The binder covers a patch of beta strands, adjoining loops and a bit of helix on profilin, an actin-binding protein, here from the ciliate group Hymenostomatida.

The target's sequence is: MSGWDQYVQYLTANQQVEYGLILGKTDGTIWASNVGLTTLYNNYQIDVEGQKANVNETANLLAAMNNNGVPTDPLCGIRIMNQKYYTVKYDADSQVWYLKKDHGGACIAITNQALVIGTFDITKKQQNGVAQNPGQVNKVVESLAATLKQAGY

The starting design, a helical minibinder of 65 residues, is: MKSKLSKEEQKEVREEMIFIFQILNPDFDPKNPSKIKKHLPLVKRILKDDYGDISEEELLEIYLQ

Here is the predicted structure of the unmutated complex.
């Protein structure tokens, strides 16, 4: 078990997040996650109001990160694990990025070398029966990112 | 004309609005909403794909009912 896997266990503790991922900031590869993948979904087609578009989740996510949370591909938008997100807030000072999906959302903390991602879905319950929620996810993502920054990541 | 949304859709929209407000303000209290009007343009934009164009006035009415 790598040290990156232990960090993901911290994110996913008690089923507090739906997806917990740590991506390399430069190329968007998954260093560790609870989904068992080495990349996001980088080659699939969607139909947006009769227009076909090919989705590269990694490319679109990194482009939006570098564009203050604003998608550079407005047709595909920002997608993680085949779900569309909308930027609610991109805080350049704290380097935290808050996103909304239908019945859920995500928090992305940006470090020197990594993206720390926690998603949540309010229809999913934690181990204690409480629904997943943005406050708890924001807190655990931001806490882990602070740890990584202190470790030089 | 009244809302195009069903009663169930209105409840879903209200829940999504609470969610957006909580992301914007961790201390947001759904029972004592304040300062939500300035965020209605963002809410409208986020909800458009799933619920269509809902006016800011209708969003406020859905929230307060």
């Amino acid at each position: 078990m790598s040290g990156w896997d232990q960090y993901v266990q911290y994110l996913t503790a008690n089923q507090q997040v739906e997806y917990g991922l740590i991506l390399g900031k430069t190329d968007g590869t998954i260093w560790a996650s609870n989904v068992g993948l080495t990349t996001l979904y980088n080659n699939y087609q969607i139909d947006v109001e009769g227009q076909k578009a090919n989705v590269n989740e990694t490319a679109n996510l990194l482009a939006a990160m570098n564009n203050n949370g604003v998608p550079t591909d407005p047709l595909c938008g920002i997608r993680i694990m085949n779900q569309k997100y909308y930027t609610v807030k991109y805080d350049a000072d704290s380097q935290v990025w808050y996103l909304k999906k239908d019945h859920g959302g995500a928090c992305i903390a940006i470090t020197n070398q990594a993206l720390v991602i926690g998603t949540f879905d309010i229809t999913k319950k934690q181990q204690n029966g409480v629904a997943q929620n943005p406050g708890q996810v924001n807190k655990v993502v931001e806490s882990l990112a602070a740890t990584l920054k202190q470790a030089g990541y | 004309m009244k809302s195009k949304l069903s009663k169930e859709e209105q409840k879903e929209v209200r829940e999504e609005m609470i969610f957006i407000f909580q992301i914007l303000n961790p201390d947001f209290d759904p029972k004592n909403p304040s300062k939500i009007k300035k965020h209605l343009p963002l809410v409208k934009r986020i909800l458009k794909d799933d619920y269509g164009d809902i006016s800011e006035e209708e969003l406020l009415e859905i929230y307060l009912q």

All structures here are computed, so every effect on binding is a prediction rather than a measurement. Each candidate makes one substitution in the current lead, the best binder so far. At first that is the starting design, which has no dependable modeled position on profilin.

## Candidate 1: Leu42

Would tryptophan in place of Leu42 be expected to raise or lower binding to profilin?

Lower it, most likely. This position lies in the binder's second helix. Neither version settles convincingly on the target, so contacts cannot explain the decline.

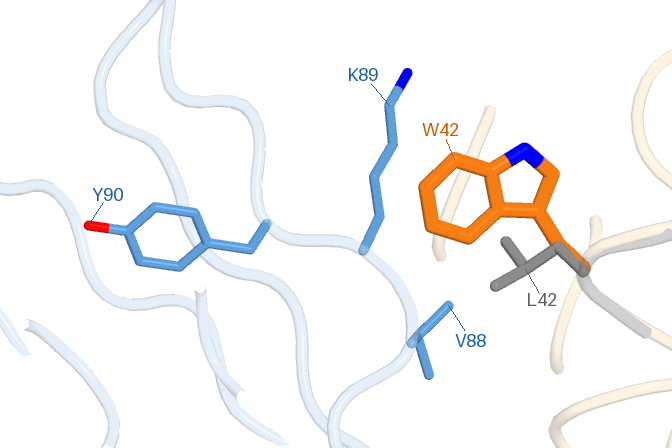
Tryptophan (orange) in place of Leu42 (gray), with target Val88, Lys89 and Tyr90 (blue) and the old binder overlaid on the new pose. Throughout, dashed lines are the polar contacts of just the one model drawn; some don't hold up in repeat predictions, and the text doesn't count them.

## Candidate 2: Asp50

Does lysine in place of Asp50 leave predicted affinity unchanged?

No, predicted affinity increases. The binder now takes a defined position, in which Lys50, on its second helix, rests against the target's Asp102 and forms a salt bridge with it. Aspartate would presumably repel that acidic loop residue, whereas lysine attracts it. This candidate becomes the current lead.

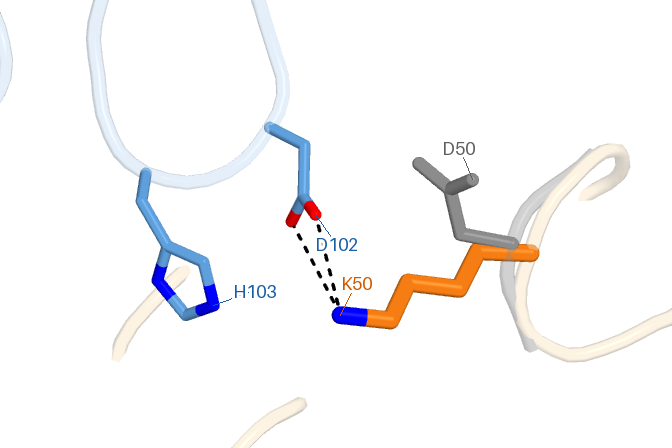
Lysine in place of Asp50, with target Asp102 and His103.

## Candidate 3: Ile46

Could tryptophan in place of Ile46 boost the binder's modeled hold on profilin?

No, it is predicted to reduce binding sharply. In the current lead, this second-helix isoleucine nestles against the target's Tyr86 and Lys100. With tryptophan, the binder's placement becomes uncertain, perhaps because the broad indole ring cannot fit the same space.

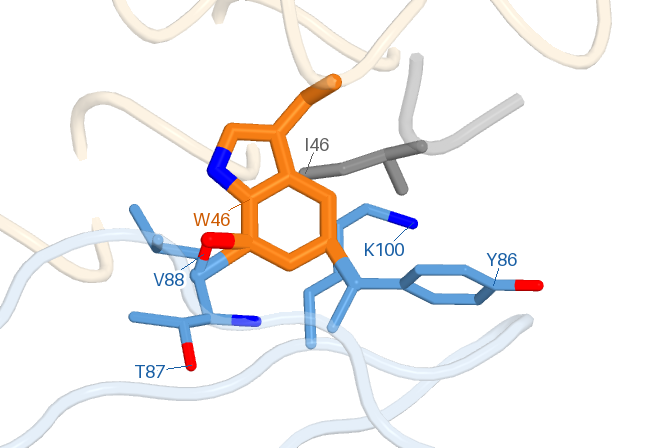
Tryptophan in place of Ile46, with target Tyr86, Thr87, Val88 and Lys100.

## Candidate 4: Glu16

True or false: leucine in place of Glu16 strengthens predicted binding?

False; predicted binding gets much weaker. Glu16, on the binder's first helix, forms a salt bridge with the target's Lys100 and hydrogen bonds with the backbone and side chain of His103. Leucine can do neither, and no reliable complex emerges. These bonds seem to outweigh any repulsion between the glutamate and the target's nearby Asp102.

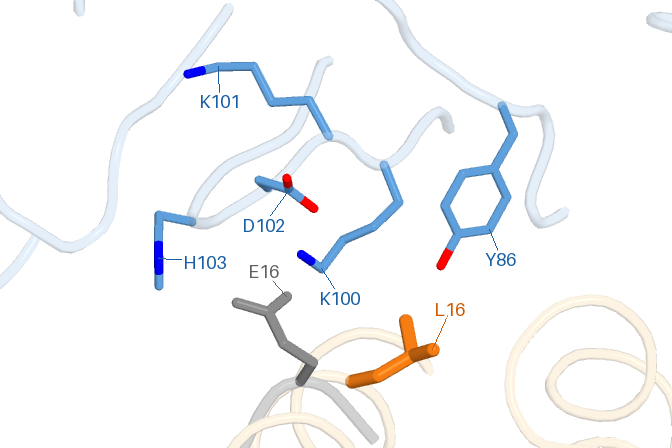
Leucine in place of Glu16, with target Lys100, Asp102 and His103.

## Candidate 5: Leu24

Relative to the current lead, would phenylalanine in place of Leu24 be expected to raise or lower binding?

Lower it, most likely. Leu24, on the first helix, leans on Val88 in a target strand. Phenylalanine is also hydrophobic, yet leaves the docking unresolved, which suggests that its rigid ring is hard to accommodate.

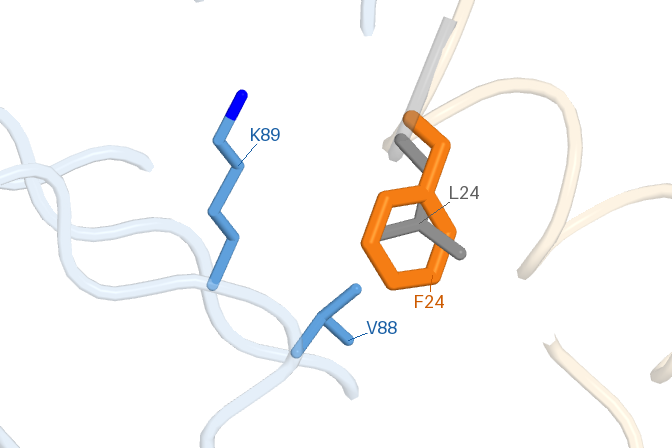
Phenylalanine in place of Leu24, with target Val88 and Lys89.

## Candidate 6: Leu24

Does valine in place of Leu24 leave modeled affinity intact?

No, modeled affinity drops. Leucine's contact with the target's Val88 gives way to an uncertain arrangement. Valine is smaller, but it branches right beside the backbone, a shape that may suit this helical position poorly.

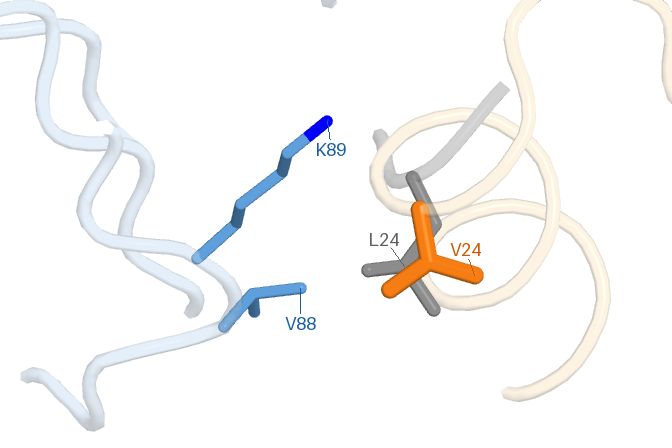
Valine in place of Leu24, with target Val88 and Lys89.

## Candidate 7: Ile20

Could leucine in place of Ile20 boost computed affinity for the target?

No, it is expected to cut binding severely. Ile20, on the first helix, lies against the target's Lys100, while the leucine version has no clear docking position. Since the two side chains are isomers, the fit probably depends on exactly where the chain branches.

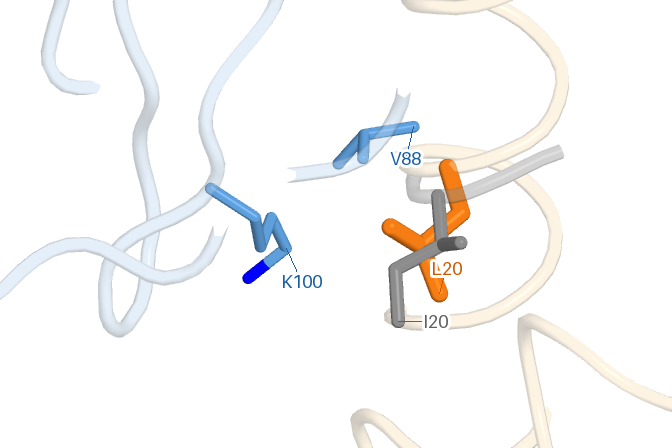
Leucine in place of Ile20, with target Val88 and Lys100.

## Candidate 8: Lys50

True or false: tyrosine in place of Lys50 strengthens computed binding?

False; computed binding weakens. Tyrosine has no positive charge to sustain the salt bridge with the target's Asp102, and the complex is again poorly defined, as it is with aspartate here. Charge pairing is a plausible reason for lysine's advantage over both.

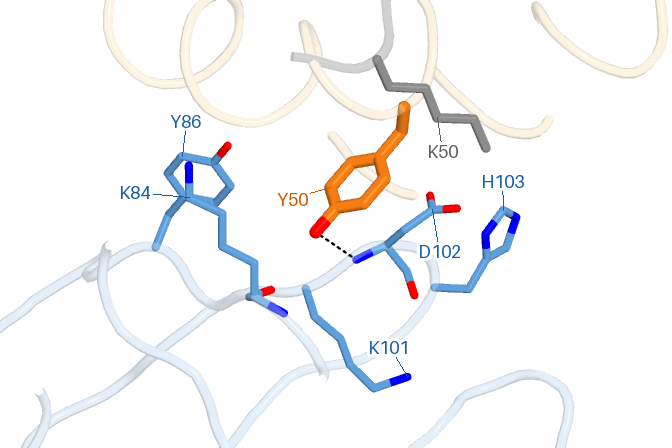
Tyrosine in place of Lys50, with target Lys84, Tyr86 and Asp102.

## Candidate 9: Arg45

Would leucine in place of Arg45 be expected to raise or lower binding?

Lower it, most likely. Neither residue at this second-helix position keeps in touch with profilin, so the contacts offer no explanation. Losing a charge might affect the binder indirectly.

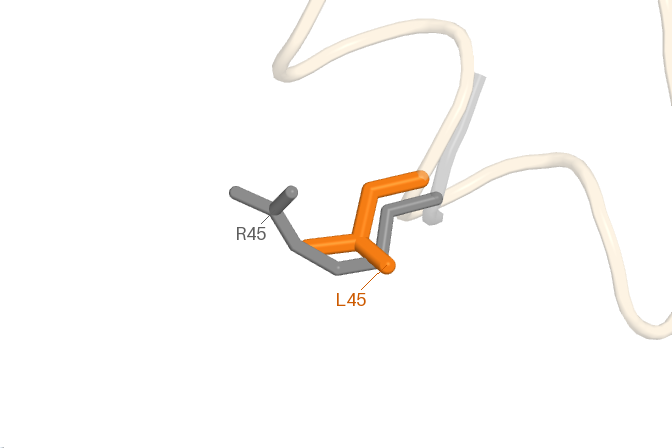
Leucine in place of Arg45, with no target residue near enough to show.

## Candidate 10: Ile46

Does glutamate in place of Ile46 preserve predicted affinity?

No, predicted affinity falls steeply. Isoleucine fits against the target's Tyr86 and Lys100, but with glutamate the binder cannot be placed reliably. A nearby lysine does not guarantee a useful salt bridge, since much of its side chain is hydrocarbon. Together with the tryptophan result, this suggests a need for a moderately sized nonpolar residue.

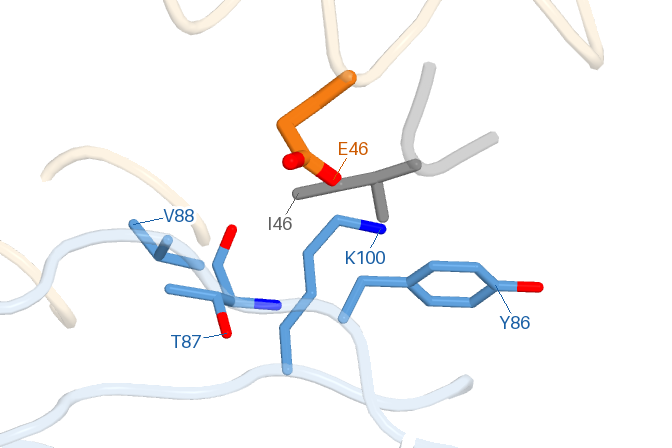
Glutamate in place of Ile46, with target Tyr86, Thr87, Val88 and Lys100.

## Candidate 11: Phe19

Could lysine in place of Phe19 tighten the binder's modeled grip?

No, it is predicted to weaken binding greatly. Phe19, on the first helix, touches Ile122 in a target loop. Lysine leaves no trustworthy complex, probably because its charge is costly to bury against a hydrophobic partner.

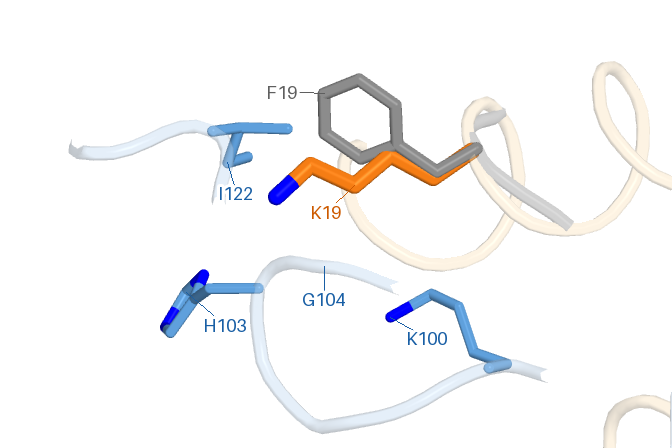
Lysine in place of Phe19, overlaid on the earlier pose, with target Lys100, His103, Gly104 and Ile122.

## Candidate 12: Glu16

True or false: isoleucine in place of Glu16 strengthens modeled binding?

False; modeled binding gets weaker. Like leucine, isoleucine cannot reproduce glutamate's polar bonds to the target's Lys100 and His103, and the docking becomes doubtful. The missing carboxylate is the likely common cause.

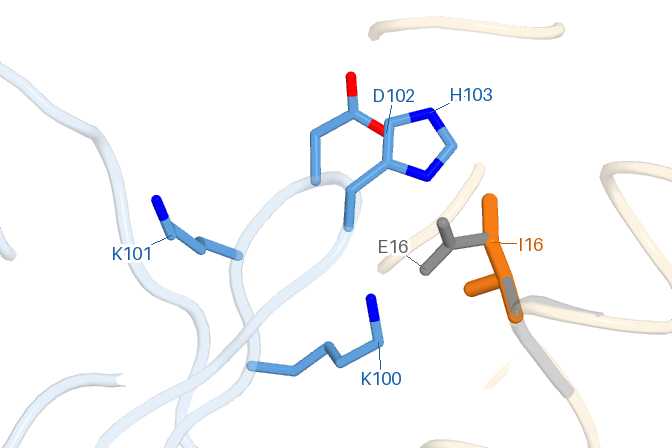
Isoleucine in place of Glu16, overlaid on the earlier pose, with target Lys100, Asp102 and His103.

## Candidate 13: Leu24

Relative to the current lead, would alanine in place of Leu24 be expected to raise or lower binding?

Raise it, most likely, and by a wide margin. Where leucine meets the target's Val88, alanine meets Lys89 and Tyr98. Elsewhere, binder Phe19 gains contact with target Gly104 and Phe120, and binder Ile20 with Val88.

The binder also gives up Glu16's hydrogen bond to the target's His103 backbone, Ile23's contact with Pro134, and Lys50's salt bridge to Asp102. Alanine is tiny and favors helices, so it may let the first helix settle in a way that leucine, phenylalanine and valine all hinder. This candidate, which retains Lys50, becomes the current lead.

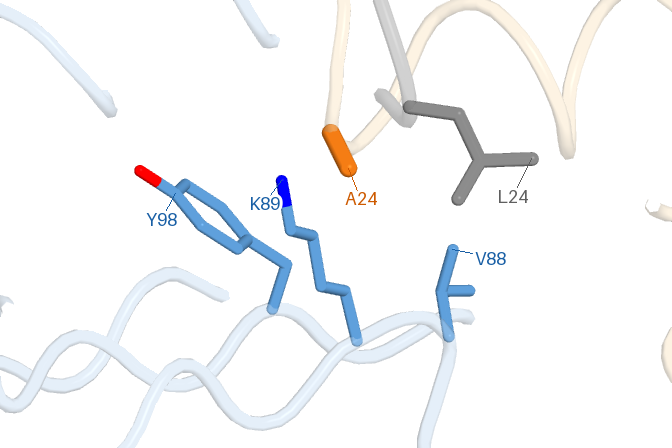
Alanine in place of Leu24, with target Val88, Lys89 and Tyr98.

## Candidate 14: Phe19

Does leucine in place of Phe19 leave computed affinity unchanged?

No, computed affinity rises. Leucine keeps phenylalanine's contacts with the target's Lys100, His103, Gly104, Phe120 and Ile122, and adds Pro134 in a target helix. Binder Ile23 now reaches Phe120 and Pro134, and Glu16 recovers its bond to the His103 backbone.

In exchange, binder Ile20 parts from target Val88, Ala24 parts from Lys89, and the Ile23 backbone loses a hydrogen bond to target Asn138. The more compact leucine may simply sit better in this largely hydrophobic spot. It joins Ala24 and Lys50 in the current lead.

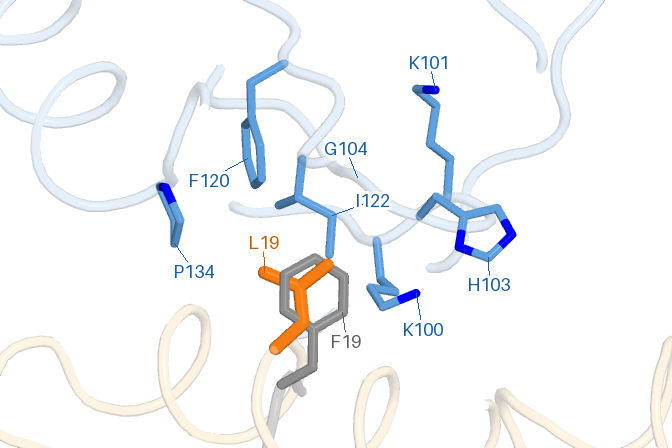
Leucine in place of Phe19, with target His103, Gly104, Phe120, Ile122 and Pro134.

## Candidate 15: Ser3

Could glycine in place of Ser3 boost modeled affinity for profilin?

No, binding is expected to stay about level. Neither residue makes lasting contact with the target from this binder loop, so glycine's added flexibility probably matters little. The current lead keeps serine.

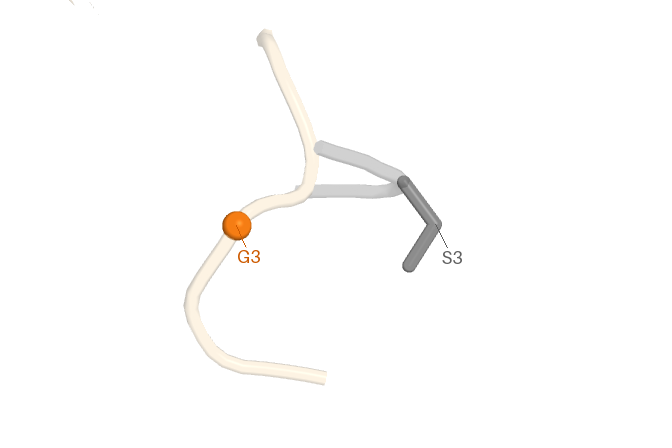
Glycine in place of Ser3, with the old binder overlaid on the new pose and no target residue close enough to show.

## Candidate 16: Glu16

True or false: with Leu19 and Ala24 now present, leucine in place of Glu16 strengthens predicted binding?

False; predicted binding again gets much weaker. Glutamate now lies along the target's Lys100 as well as pairing with its charge and hydrogen bonding to His103. With leucine, the binder has no settled position, so the improved packing nearby apparently cannot replace these polar links.

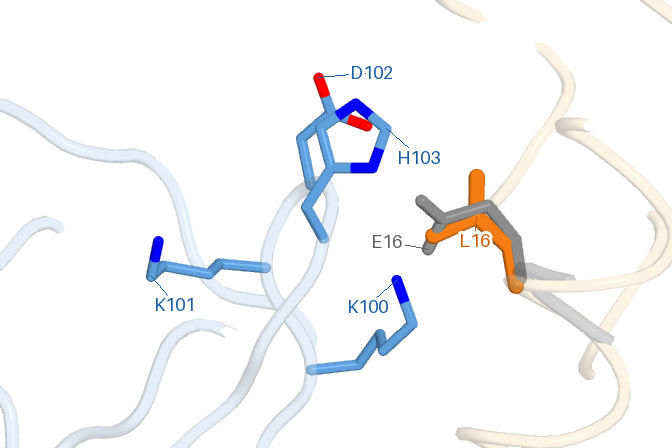
Leucine in place of Glu16, overlaid on the earlier pose, with target Lys100, Asp102 and His103.

## Candidate 17: Glu58

Would aspartate in place of Glu58 be expected to raise or lower binding?

Neither; predicted binding stays about the same. The substitution shortens a side chain on the third helix while keeping its charge, and neither version consistently reaches profilin. The current lead keeps glutamate.

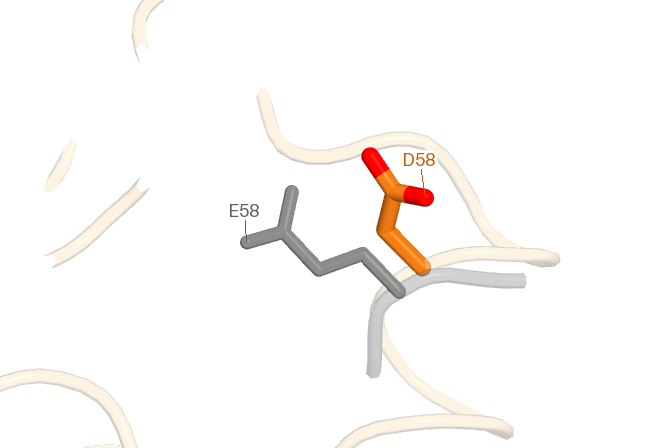
Aspartate in place of Glu58, with no target residue near enough to show.

## Candidate 18: Leu19

Does tyrosine in place of Leu19 leave predicted affinity intact?

No, predicted affinity drops sharply. Tyrosine still touches the target's Ile122 but loses Lys100, His103, Gly104, Phe120 and Pro134. Because phenylalanine is tolerated here, the ring alone is an unlikely cause; the hydroxyl probably adds too much length and polarity.

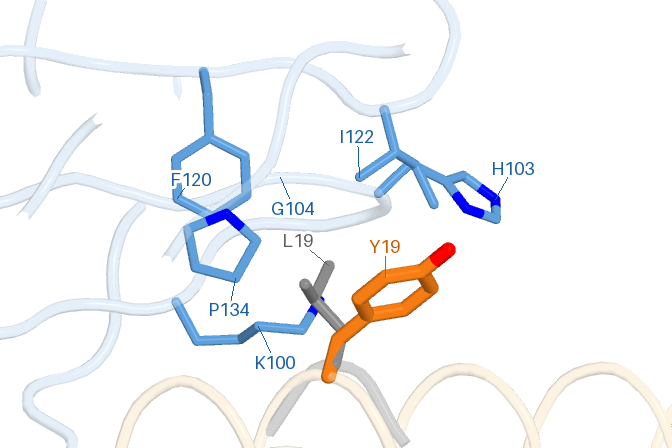
Tyrosine in place of Leu19, with target His103, Gly104, Phe120, Ile122 and Pro134.

## The resulting binder

The best design is candidate 14, with leucine in place of Phe19, alanine in place of Leu24 and lysine in place of Asp50. It has a well-defined modeled interface and is predicted to bind far better than the starting design.

Its sequence is: MKSKLSKEEQKEVREEMILIFQIANPDFDPKNPSKIKKHLPLVKRILKDKYGDISEEELLEIYLQ

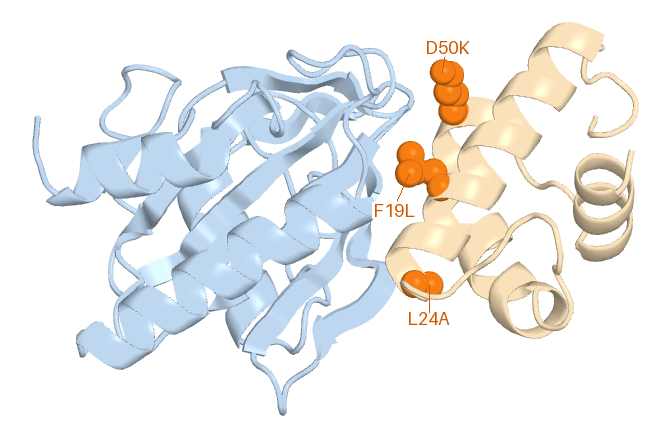
The whole final complex, with profilin pale blue, the binder pale orange, and its substituted Leu19, Ala24 and Lys50 side chains as orange spheres.

## What this profilin surface wants

The predictions favor moderately sized aliphatic side chains gathered around the target's Lys100. Binder position 19 does best with leucine, which also reaches target Phe120, Ile122 and Pro134, while positions 20 and 46 favor isoleucine. Beside this core, position 24 favors the small alanine.

They also favor charged partners around that core: glutamate at binder position 16 for target Lys100 and His103, and lysine at 50 for Asp102, a salt bridge that is present in the final model.

Other binder residues contribute contacts, though their preferences are little explored or untested. Ile23 spans target Val88, Tyr98, Lys100, Phe120 and Pro134; Leu42 covers Val88; Glu15 touches Ile122; and Asp49 forms a salt bridge with Lys84 and a hydrogen bond with Tyr86.

On the binder, the predictions argue against tryptophan at 42 or 46, phenylalanine or valine at 24, tyrosine at 19 or 50, and leucine at 20 or 45. They also disfavor putting a charge at 19 or 46, or trading Glu16 for a hydrophobic residue.